Designing a minibinder against a bacterial C_GCAxxG_C_C family protein

The target was a bacterial C_GCAxxG_C_C family protein, or possibly one domain of it: MNINVDLNKVRETAEKYYRYGEFFCSEAVVKTIRDEFKLDLPDEVIAMASGFPVGIGRAGCTCGAVTGGVMAIGMVFGRTKAKDEKVNKALMLSKELHDDFREKNKTLCCRILTKDMVLGTPEHKKQCIRFTGEVTEKVAEIIIREFNK

The starting minibinder, and first template, had 74 residues: GRIAREVRRLHRYRRRVARERGLSRRQLRRLRDVYVEFAQRVMQLNLDEETEPIWRAFQRIARRFLRDVERVAQ

Here is the predicted structure of the unmutated complex.
């Protein structure tokens, strides 16, 4: 794992994945964090993110950038052993991400986040690009902070 | 190309919805699901001069389609 990571590059890399349609928001966050921090994880972690876009499989609620961010926190801080207390840190950091996003954007729901925008418009696309980059950057900040303690 | 063809298909569905009354809630949900699927495909396009006509066409159709579905649902 490498924590010598440029936050602007991380944000822009995730934005590009979404901007050019290569990956949806949750996938872009997961892929960027894995790649930029050089986590030893298989491509299947990206596939695990594929069900979350457009508010969990197009259901329209819970932004895919946020769910991808929660997954990325789990990739670094989560547990793989039964009853391992490491899960508590992953939960605490995921709540920090959740609360930061909600405070900045007032909600986590894609329909509410775009209530003045019609789904599939250029404005909606621009907002999702920004959210994807914003969340990826926040996750990277959290990782760097926690490893520099 | 492919996206433009899908946008034209959505426009045809929108016109059909506008003519029909008494659609079941299940039918209306399916039509909304079709719209969301097409929106997701359009969201994969880059925002540039080459794709701008597709974005404009879809945006116009999408606004009308959602209003039509909501009107028929009441």
């Amino acid at each position: 794992m490498n924590i010598n990571v440029d936050l602007n590059k991380v944000r822009e890399t995730a934005e590009k994945y979404y901007r050019y349609g290569e990956f949806f928001c949750s996938e872009a966050v997961v892929k960027t964090i894995r790649d930029e921090f050089k986590l030893d994880l298989p491509d299947e972690v990206i596939a695990m993110a594929s069900g979350f876009p457009v508010g969990i499989g197009r259901a329209g609620c819970t932004c895919g950038a946020v769910t991808g961010g929660v997954m990325a926190i789990g990739m670094v801080f989560g547990r793989t052993k039964a009853k391992d207390e490491k899960v508590n840190k992953a939960l605490m950091l995921s709540k920090e991400l959740h609360d930061d996003f909600r405070e900045k954007n007032k909600t986590l729901c894609c329909r509410i986040l775009t209530k003045d925008m019609v789904l599939g418009t250029p404005e909606h696309k621009k907002q999702c690009i920004r959210f994807t980059g914003e969340v990826t950057e926040k996750v990277a900040e959290i990782i760097i902070r926690e490893f520099n303690k | 190309g492919r996206i433009a063809r899908e946008v034209r298909r959505l426009h045809r569905y929108r016109r059909r919805v506008a003519r029909e009354r008494g659609l079941s809630r299940r039918q209306l949900r399916r039509l909304r699901d079709v719209y969301v699927e097409f929106a997701q495909r359009v969201m994969q396009l880059n925002l540039d001069e080459e794709t701008e006509p597709i974005w404009r066409a879809f945006q116009r159709i999408a606004r009308r389609f959602l209003r039509d579905v909501e009107r028929v649902a009441q």

Nothing was measured experimentally; all structures and binding effects were computational predictions.

The first mutant combined M43Y and L45Q and was predicted to bind worse. Binder Met43 had rested against target Gly120, His124, Lys125 and Cys128, and the backbones of both replaced residues had hydrogen bonded to Lys125. The mutant could not be placed reliably. A rigid ring may have fitted less well than flexible methionine, but either swap could have been responsible, and neither was kept.

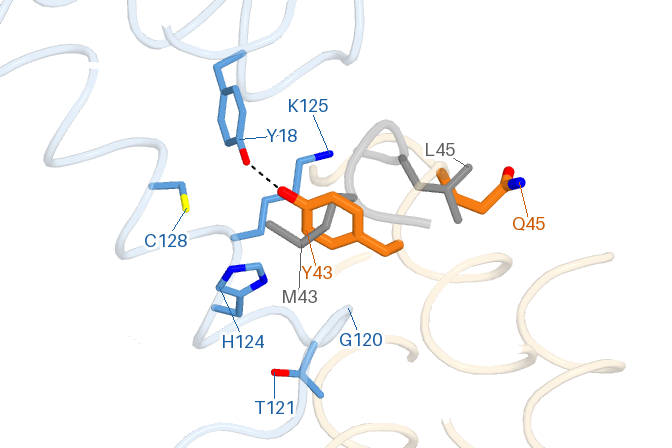
M43Y and L45Q near target Gly120, His124, Lys125 and Cys128, with old side chains gray, new ones orange and target residues blue. These views use one predicted model apiece and draw its polar contacts as dashes; the text counts only contacts that most of the models share.

W55Y, in binder helix 3, left predicted binding about the same. Tyrosine covered target Gly120, Thr121, Pro122 and Lys125 as tryptophan had, suggesting that a smaller aromatic ring sufficed. Binder Met43 traded target Cys128 for Leu119, and binder Gln44 gained a backbone hydrogen bond to target Gly21. The template kept Trp55.

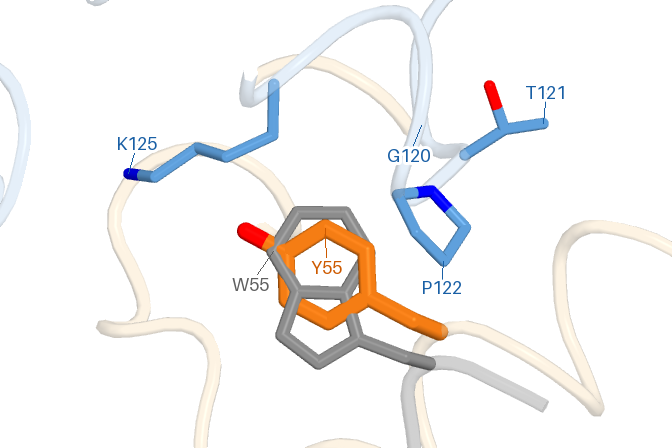
W55Y beside target Gly120, Thr121, Pro122 and Lys125.

The helix 2 swap E37Q was predicted to strengthen binding. Both side chains lay against target Arg58, so the local contacts did not explain why removing a negative charge helped. Elsewhere, binder Met43 reached target Leu119 and binder Phe65 reached target Leu113. This mutant became the template.

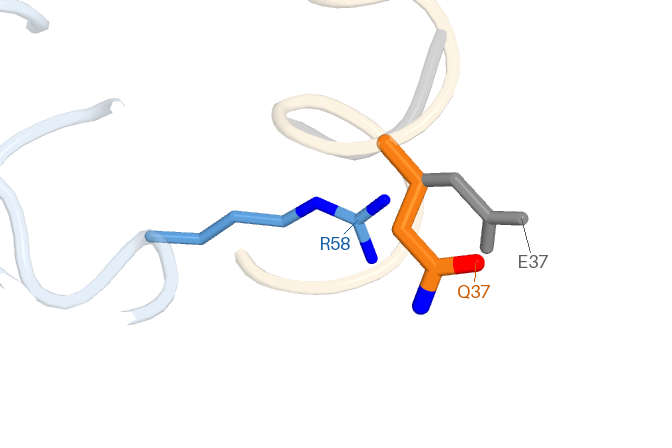
E37Q beside target Arg58.

Together, A39L, W55Y and A62R were predicted to weaken binding greatly, and were dropped. Binder Ala39 had sat against target Leu119, Ala62 had grazed target Val118, and Trp55 had covered the patch around target Pro122. No dependable binding arrangement remained. Since W55Y alone had been tolerated, crowding at one or both alanine positions seemed the likelier cause.

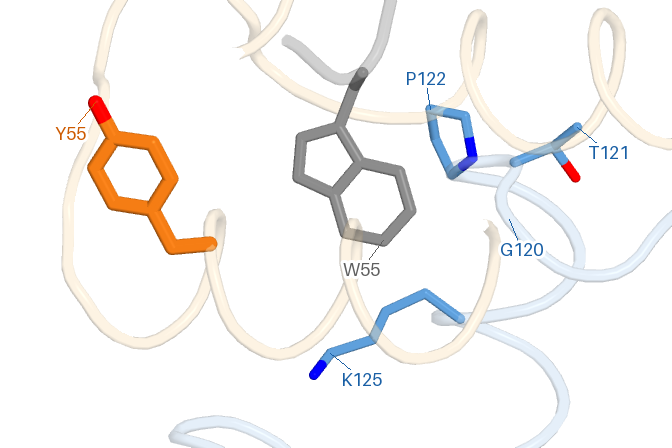
W55Y, overlaid on the earlier design's pose, near target Gly120, Thr121, Pro122 and Lys125.

With Y35I in helix 2, the binder was predicted to bind far worse. Its Tyr35 had touched target Leu113 and Val118 and hydrogen bonded to the backbone of target Leu119, whereas the mutant's placement was uncertain. Isoleucine is shorter and has no hydroxyl, and this particular template may have depended on the reach or hydrogen bond of tyrosine. The swap was set aside.

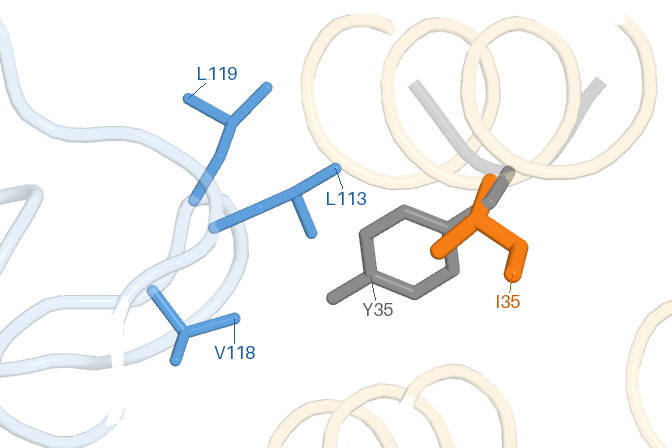
Y35I, overlaid on the earlier design's pose, near target Leu113, Val118 and Leu119.

Q44F, at the end of helix 2, was predicted to weaken binding sharply. Binder Gln44 had leaned on target Phe24. Although two aromatic rings can stack, no credible complex emerged, perhaps because the site lacked room for another ring. The template was unchanged.

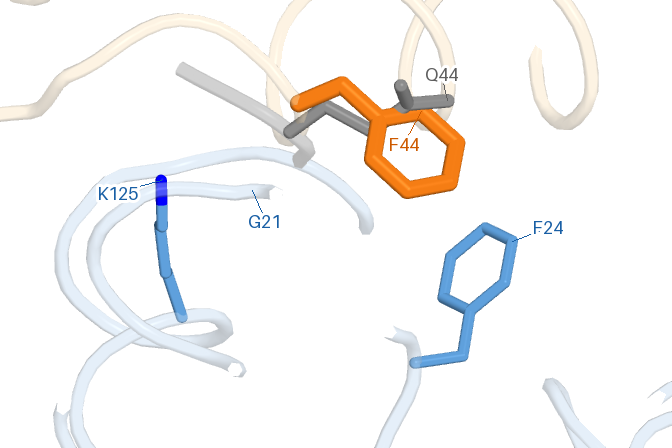
Q44F near target Gly21, Phe24 and Lys125.

The Q37N mutant was predicted to bind worse. Asparagine, one carbon shorter than glutamine, kept the contact with target Arg58 and even added a hydrogen bond to it. The contacts therefore did not account for the loss, a reminder that an extra hydrogen bond need not improve a design. Gln37 stayed in the template.

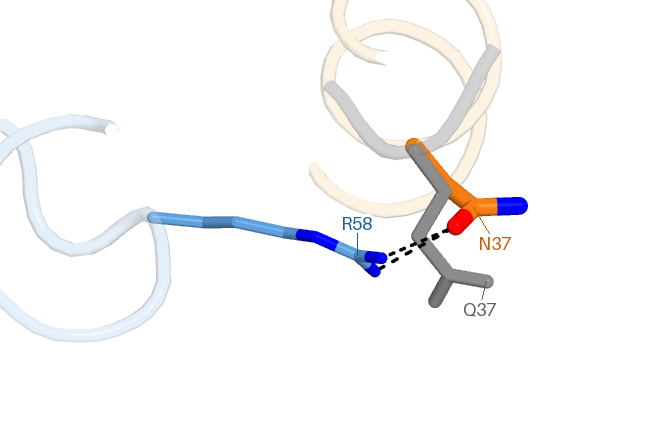
Q37N beside target Arg58.

Pairing N46D in the binder's loop with P53E in helix 3 was predicted to make binding much worse. Binder Asn46 had touched target Tyr20, while Pro53 had no lasting contact, and the mutant had no well-defined position on the target. Both swaps added negative charge, and removing proline can alter backbone shape, but these effects were not separated. The pair was discarded.

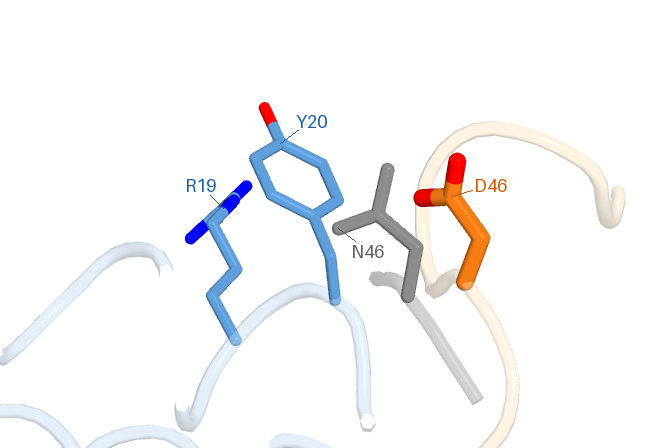
N46D near target Arg19 and Tyr20.

Y35L was predicted to weaken binding greatly and was not adopted. Like isoleucine, leucine left the complex unresolved. It could not reproduce tyrosine's hydrogen bond to the backbone of target Leu119, which suggested that hydrophobicity alone was insufficient at this position in this template.

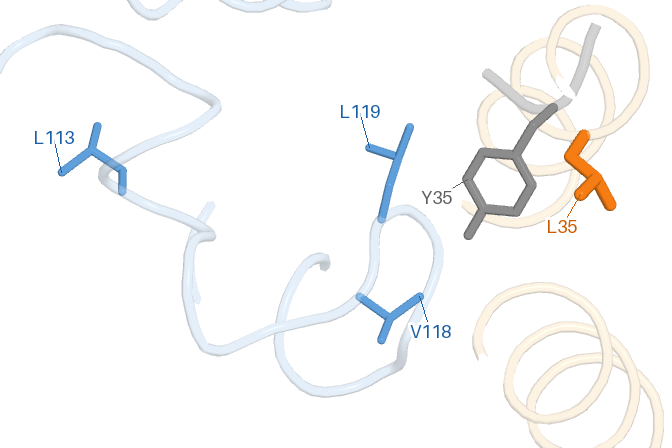
Y35L near target Leu113, Val118 and Leu119.

A mutant carrying Q44F and Q59M was predicted to bind far worse. Binder Gln44 had contacted target Phe24, and Gln59 in helix 3 had contacted target Thr121 and Pro122; the new contacts could not be trusted. Q44F had caused a large loss by itself, so little could be learned about Q59M. Neither went forward.

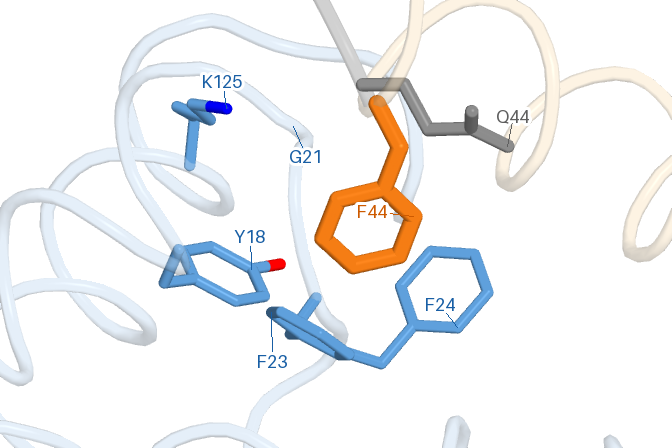
Q44F, overlaid on the earlier design's pose, near target Tyr18, Gly21, Phe23, Phe24 and Lys125.

R32I, V36F and L47V in combination were predicted to weaken binding severely. In helix 2, Arg32 had hydrogen bonded to the backbone of target Ala59, and Val36 had fitted against target Arg58 and Ile112. In the loop, Leu47 had met target Pro122, Lys125 and Lys126. The mutant found no clear fit, possibly through a lost hydrogen bond, an oversized ring or a shortened loop side chain. The template stood.

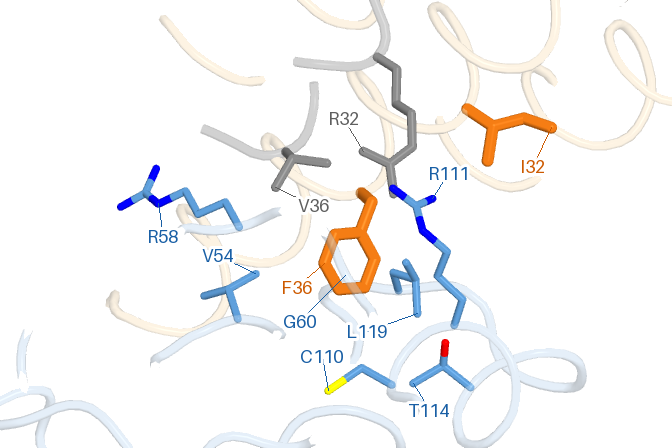
V36F and R32I near target Val54, Arg58, Arg111 and Leu119.

Q37E with E49N was predicted to bind far better, and this mutant became the template. The restored Glu37 still lay against target Arg58 and now formed a salt bridge with it. The binder also shifted, bringing helix 1 residues Ala4, Val7 and Arg8 onto target Pro122, Gly120 and Thr121, respectively, while Val36, Met43 and Leu47 gave up their respective contacts with target Ile112, Leu119 and Lys126.

This sequence differed from the start only by E49N, which tied the gain over the start to that loop swap. Position 49 had no steady target contact before or after, so its effect was presumably indirect, through charge or loop shape.

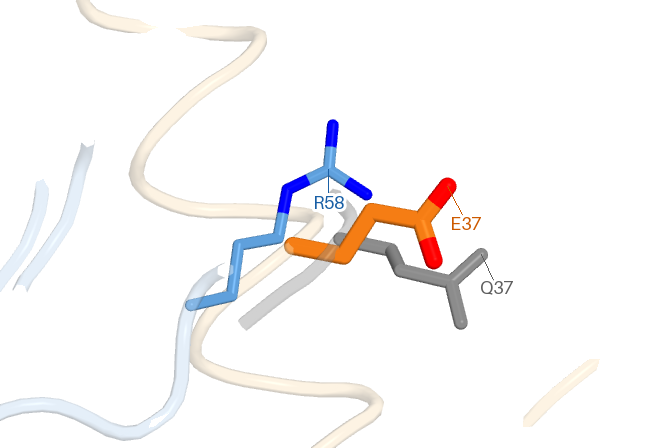
Q37E beside target Arg58.

The combination of R8F, V36L and N46L was predicted to bind much worse and was rejected. Binder Arg8 had touched target Thr121 and formed a salt bridge with target Glu123, while Val36 and Asn46 had met target Arg58 and Tyr20, respectively. No reliable complex was obtained. Phenylalanine cannot form a salt bridge, though either leucine might also have been harmful.

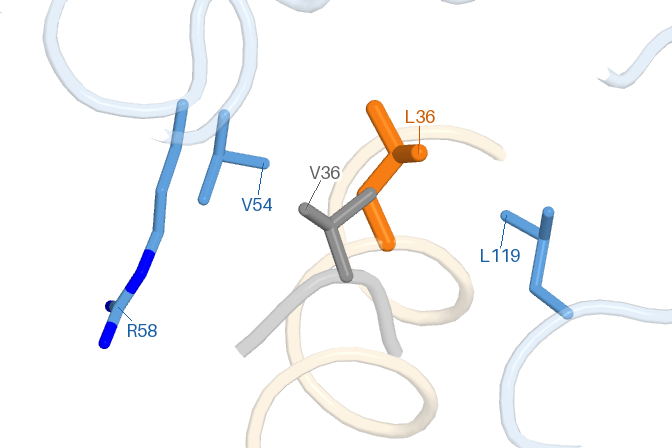
V36L near target Val54, Arg58 and Leu119.

Three helix 2 swaps, A39N, V42N and M43Y, were predicted to weaken binding greatly. Binder Ala39 had contacted target Leu119, Val42 had brushed target Gly120, and Met43 had nestled among target Gly120, His124 and Lys125. The mutant's placement was unclear. Polar amides may have suited this nonpolar face poorly, and M43Y was again a suspect without being isolated. None was retained.

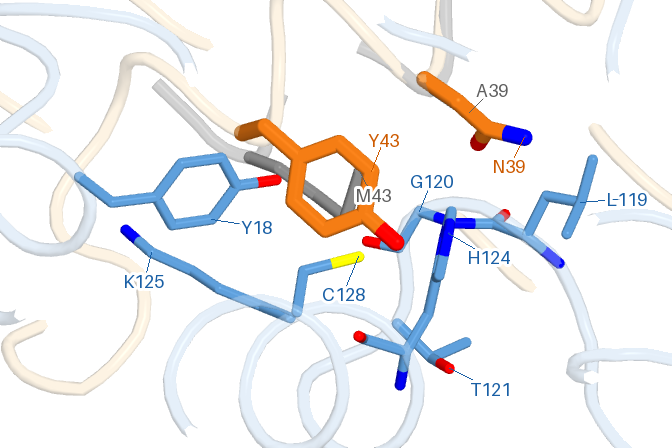
M43Y and A39N, overlaid on the earlier design's pose, near target Leu119, Gly120, His124 and Lys125.

With A4L, Q40L and M43R, the design was predicted to bind far worse, so the template remained. Binder Ala4 had touched target Pro122, and Gln40 had lain against target Phe24, Val54 and Arg58, hydrogen bonding to the arginine. No convincing arrangement replaced these contacts. Plausible causes included extra bulk at position 4, loss of that hydrogen bond, and a positive charge at position 43 beside target Lys125.

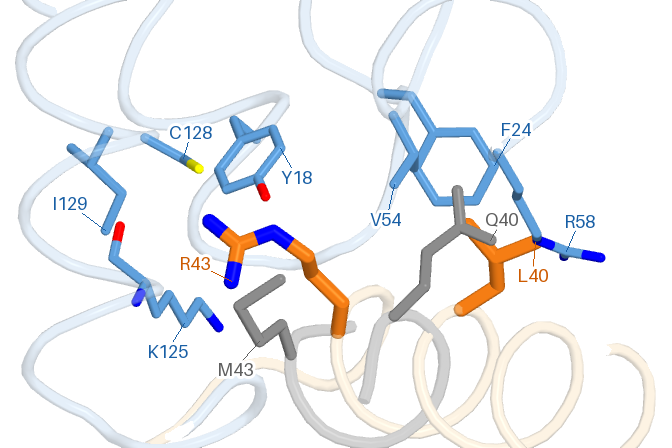
M43R and Q40L, overlaid on the earlier design's pose, near target Phe24, Val54, Arg58 and Lys125.

R14A, Y35I and N46D together were predicted to strengthen binding, and all entered the template. Position 14 in helix 1 had no steady target contact in either form, and Asp46 met target Tyr20 as asparagine had. Ile35 only grazed target Leu119 and lost tyrosine's hydrogen bond to its backbone. However, binder His11 now contacted Leu119 and bonded to that backbone, and binder Arg32 bonded to the backbone of target Ala59.

With helix 1 on the target, His11 may have taken over the role of Tyr35, which would explain why Y35I was tolerated here but not earlier. No single swap could be credited with the gain.

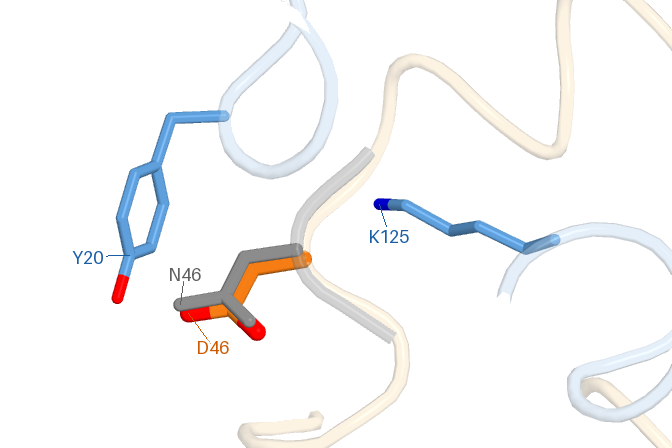
N46D near target Tyr20 and Lys125.

Q44A made little difference to predicted binding. Binder Gln44 had rested on target Gly21 and Phe24, whereas alanine only skimmed target Tyr20 and Gly21, and binder Leu47 lost target Pro122. Taken with Q44F, this suggested that position 44 tolerated trimming better than a bulky ring. The template kept glutamine.

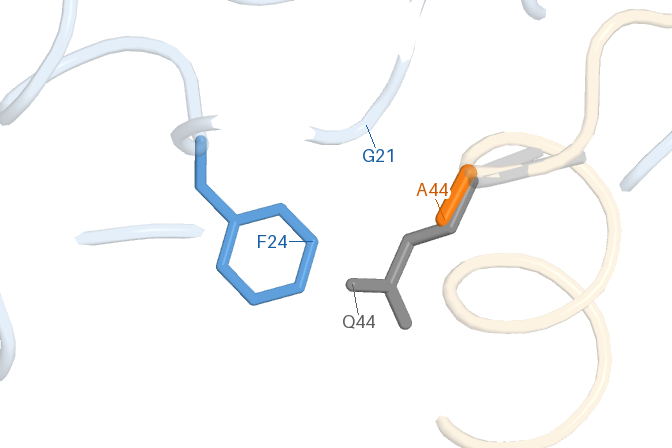
Q44A near target Gly21 and Phe24.

The mutant with I35F and D46N was predicted to bind worse and was not kept. Binder Phe35 made only glancing contact with target Leu119, as isoleucine had, while Asn46 lost the contact that aspartate had made with target Tyr20. That loss may have mattered, but asparagine had reached Tyr20 in earlier templates, and the two swaps were not separated.

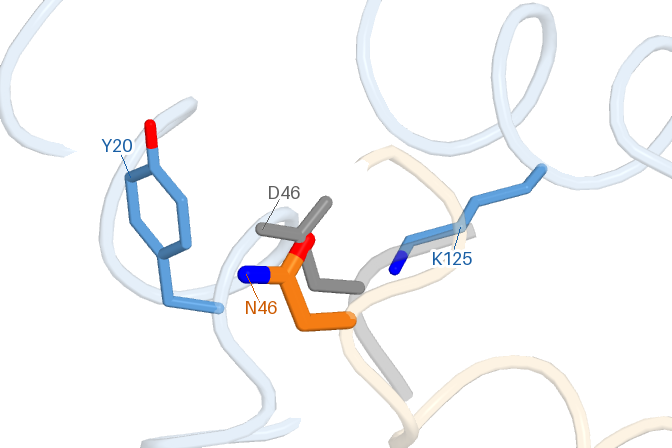
D46N near target Tyr20 and Lys125.

The best design carried R14A, Y35I, N46D and E49N and was predicted to bind far better than the start: GRIAREVRRLHRYARRVARERGLSRRQLRRLRDVIVEFAQRVMQLDLDNETEPIWRAFQRIARRFLRDVERVAQ

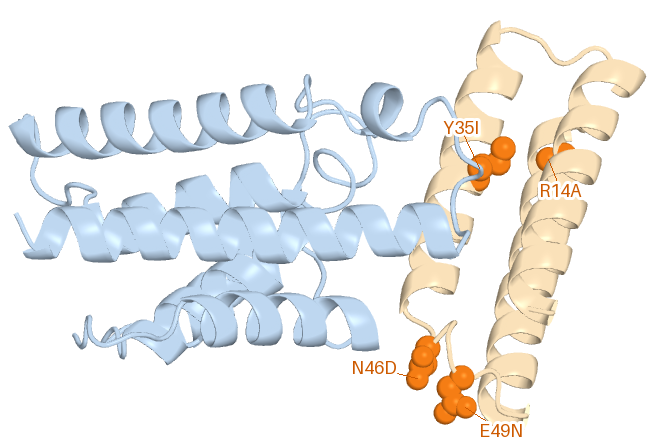
The final complex, with the target pale blue, the binder pale orange and side chains that differ from the start as orange spheres.

Overall, the predictions favored a binder that covered the target stretch from Val118 to Lys125 with small or flexible nonpolar side chains, namely Ala4, Val7, Ala39, Met43 and Leu47, joined by Arg8. They also favored a hydrogen bond to the backbone of target Leu119, supplied by binder Tyr35 or His11. The backbones of binder Met43 and Leu45 held target Lys125, and binder Arg32 reached the backbone of target Ala59.

Around target Arg58, the favored arrangement used compact Val36, hydrogen-bonding Gln40 and acidic Glu37, although glutamine had done better at 37 before the loop changed. In that binder loop, Asp46 lay against target Tyr20, and neutral asparagine was preferred to glutamate at 49.

The predictions disfavored phenylalanine at binder position 44, asparagine at 37, and removal of Tyr35 without another hydrogen-bond partner for target Leu119. Larger residues at 36 and 39, and tyrosine or arginine at 43, also appeared best avoided, though that evidence came only from combined swaps.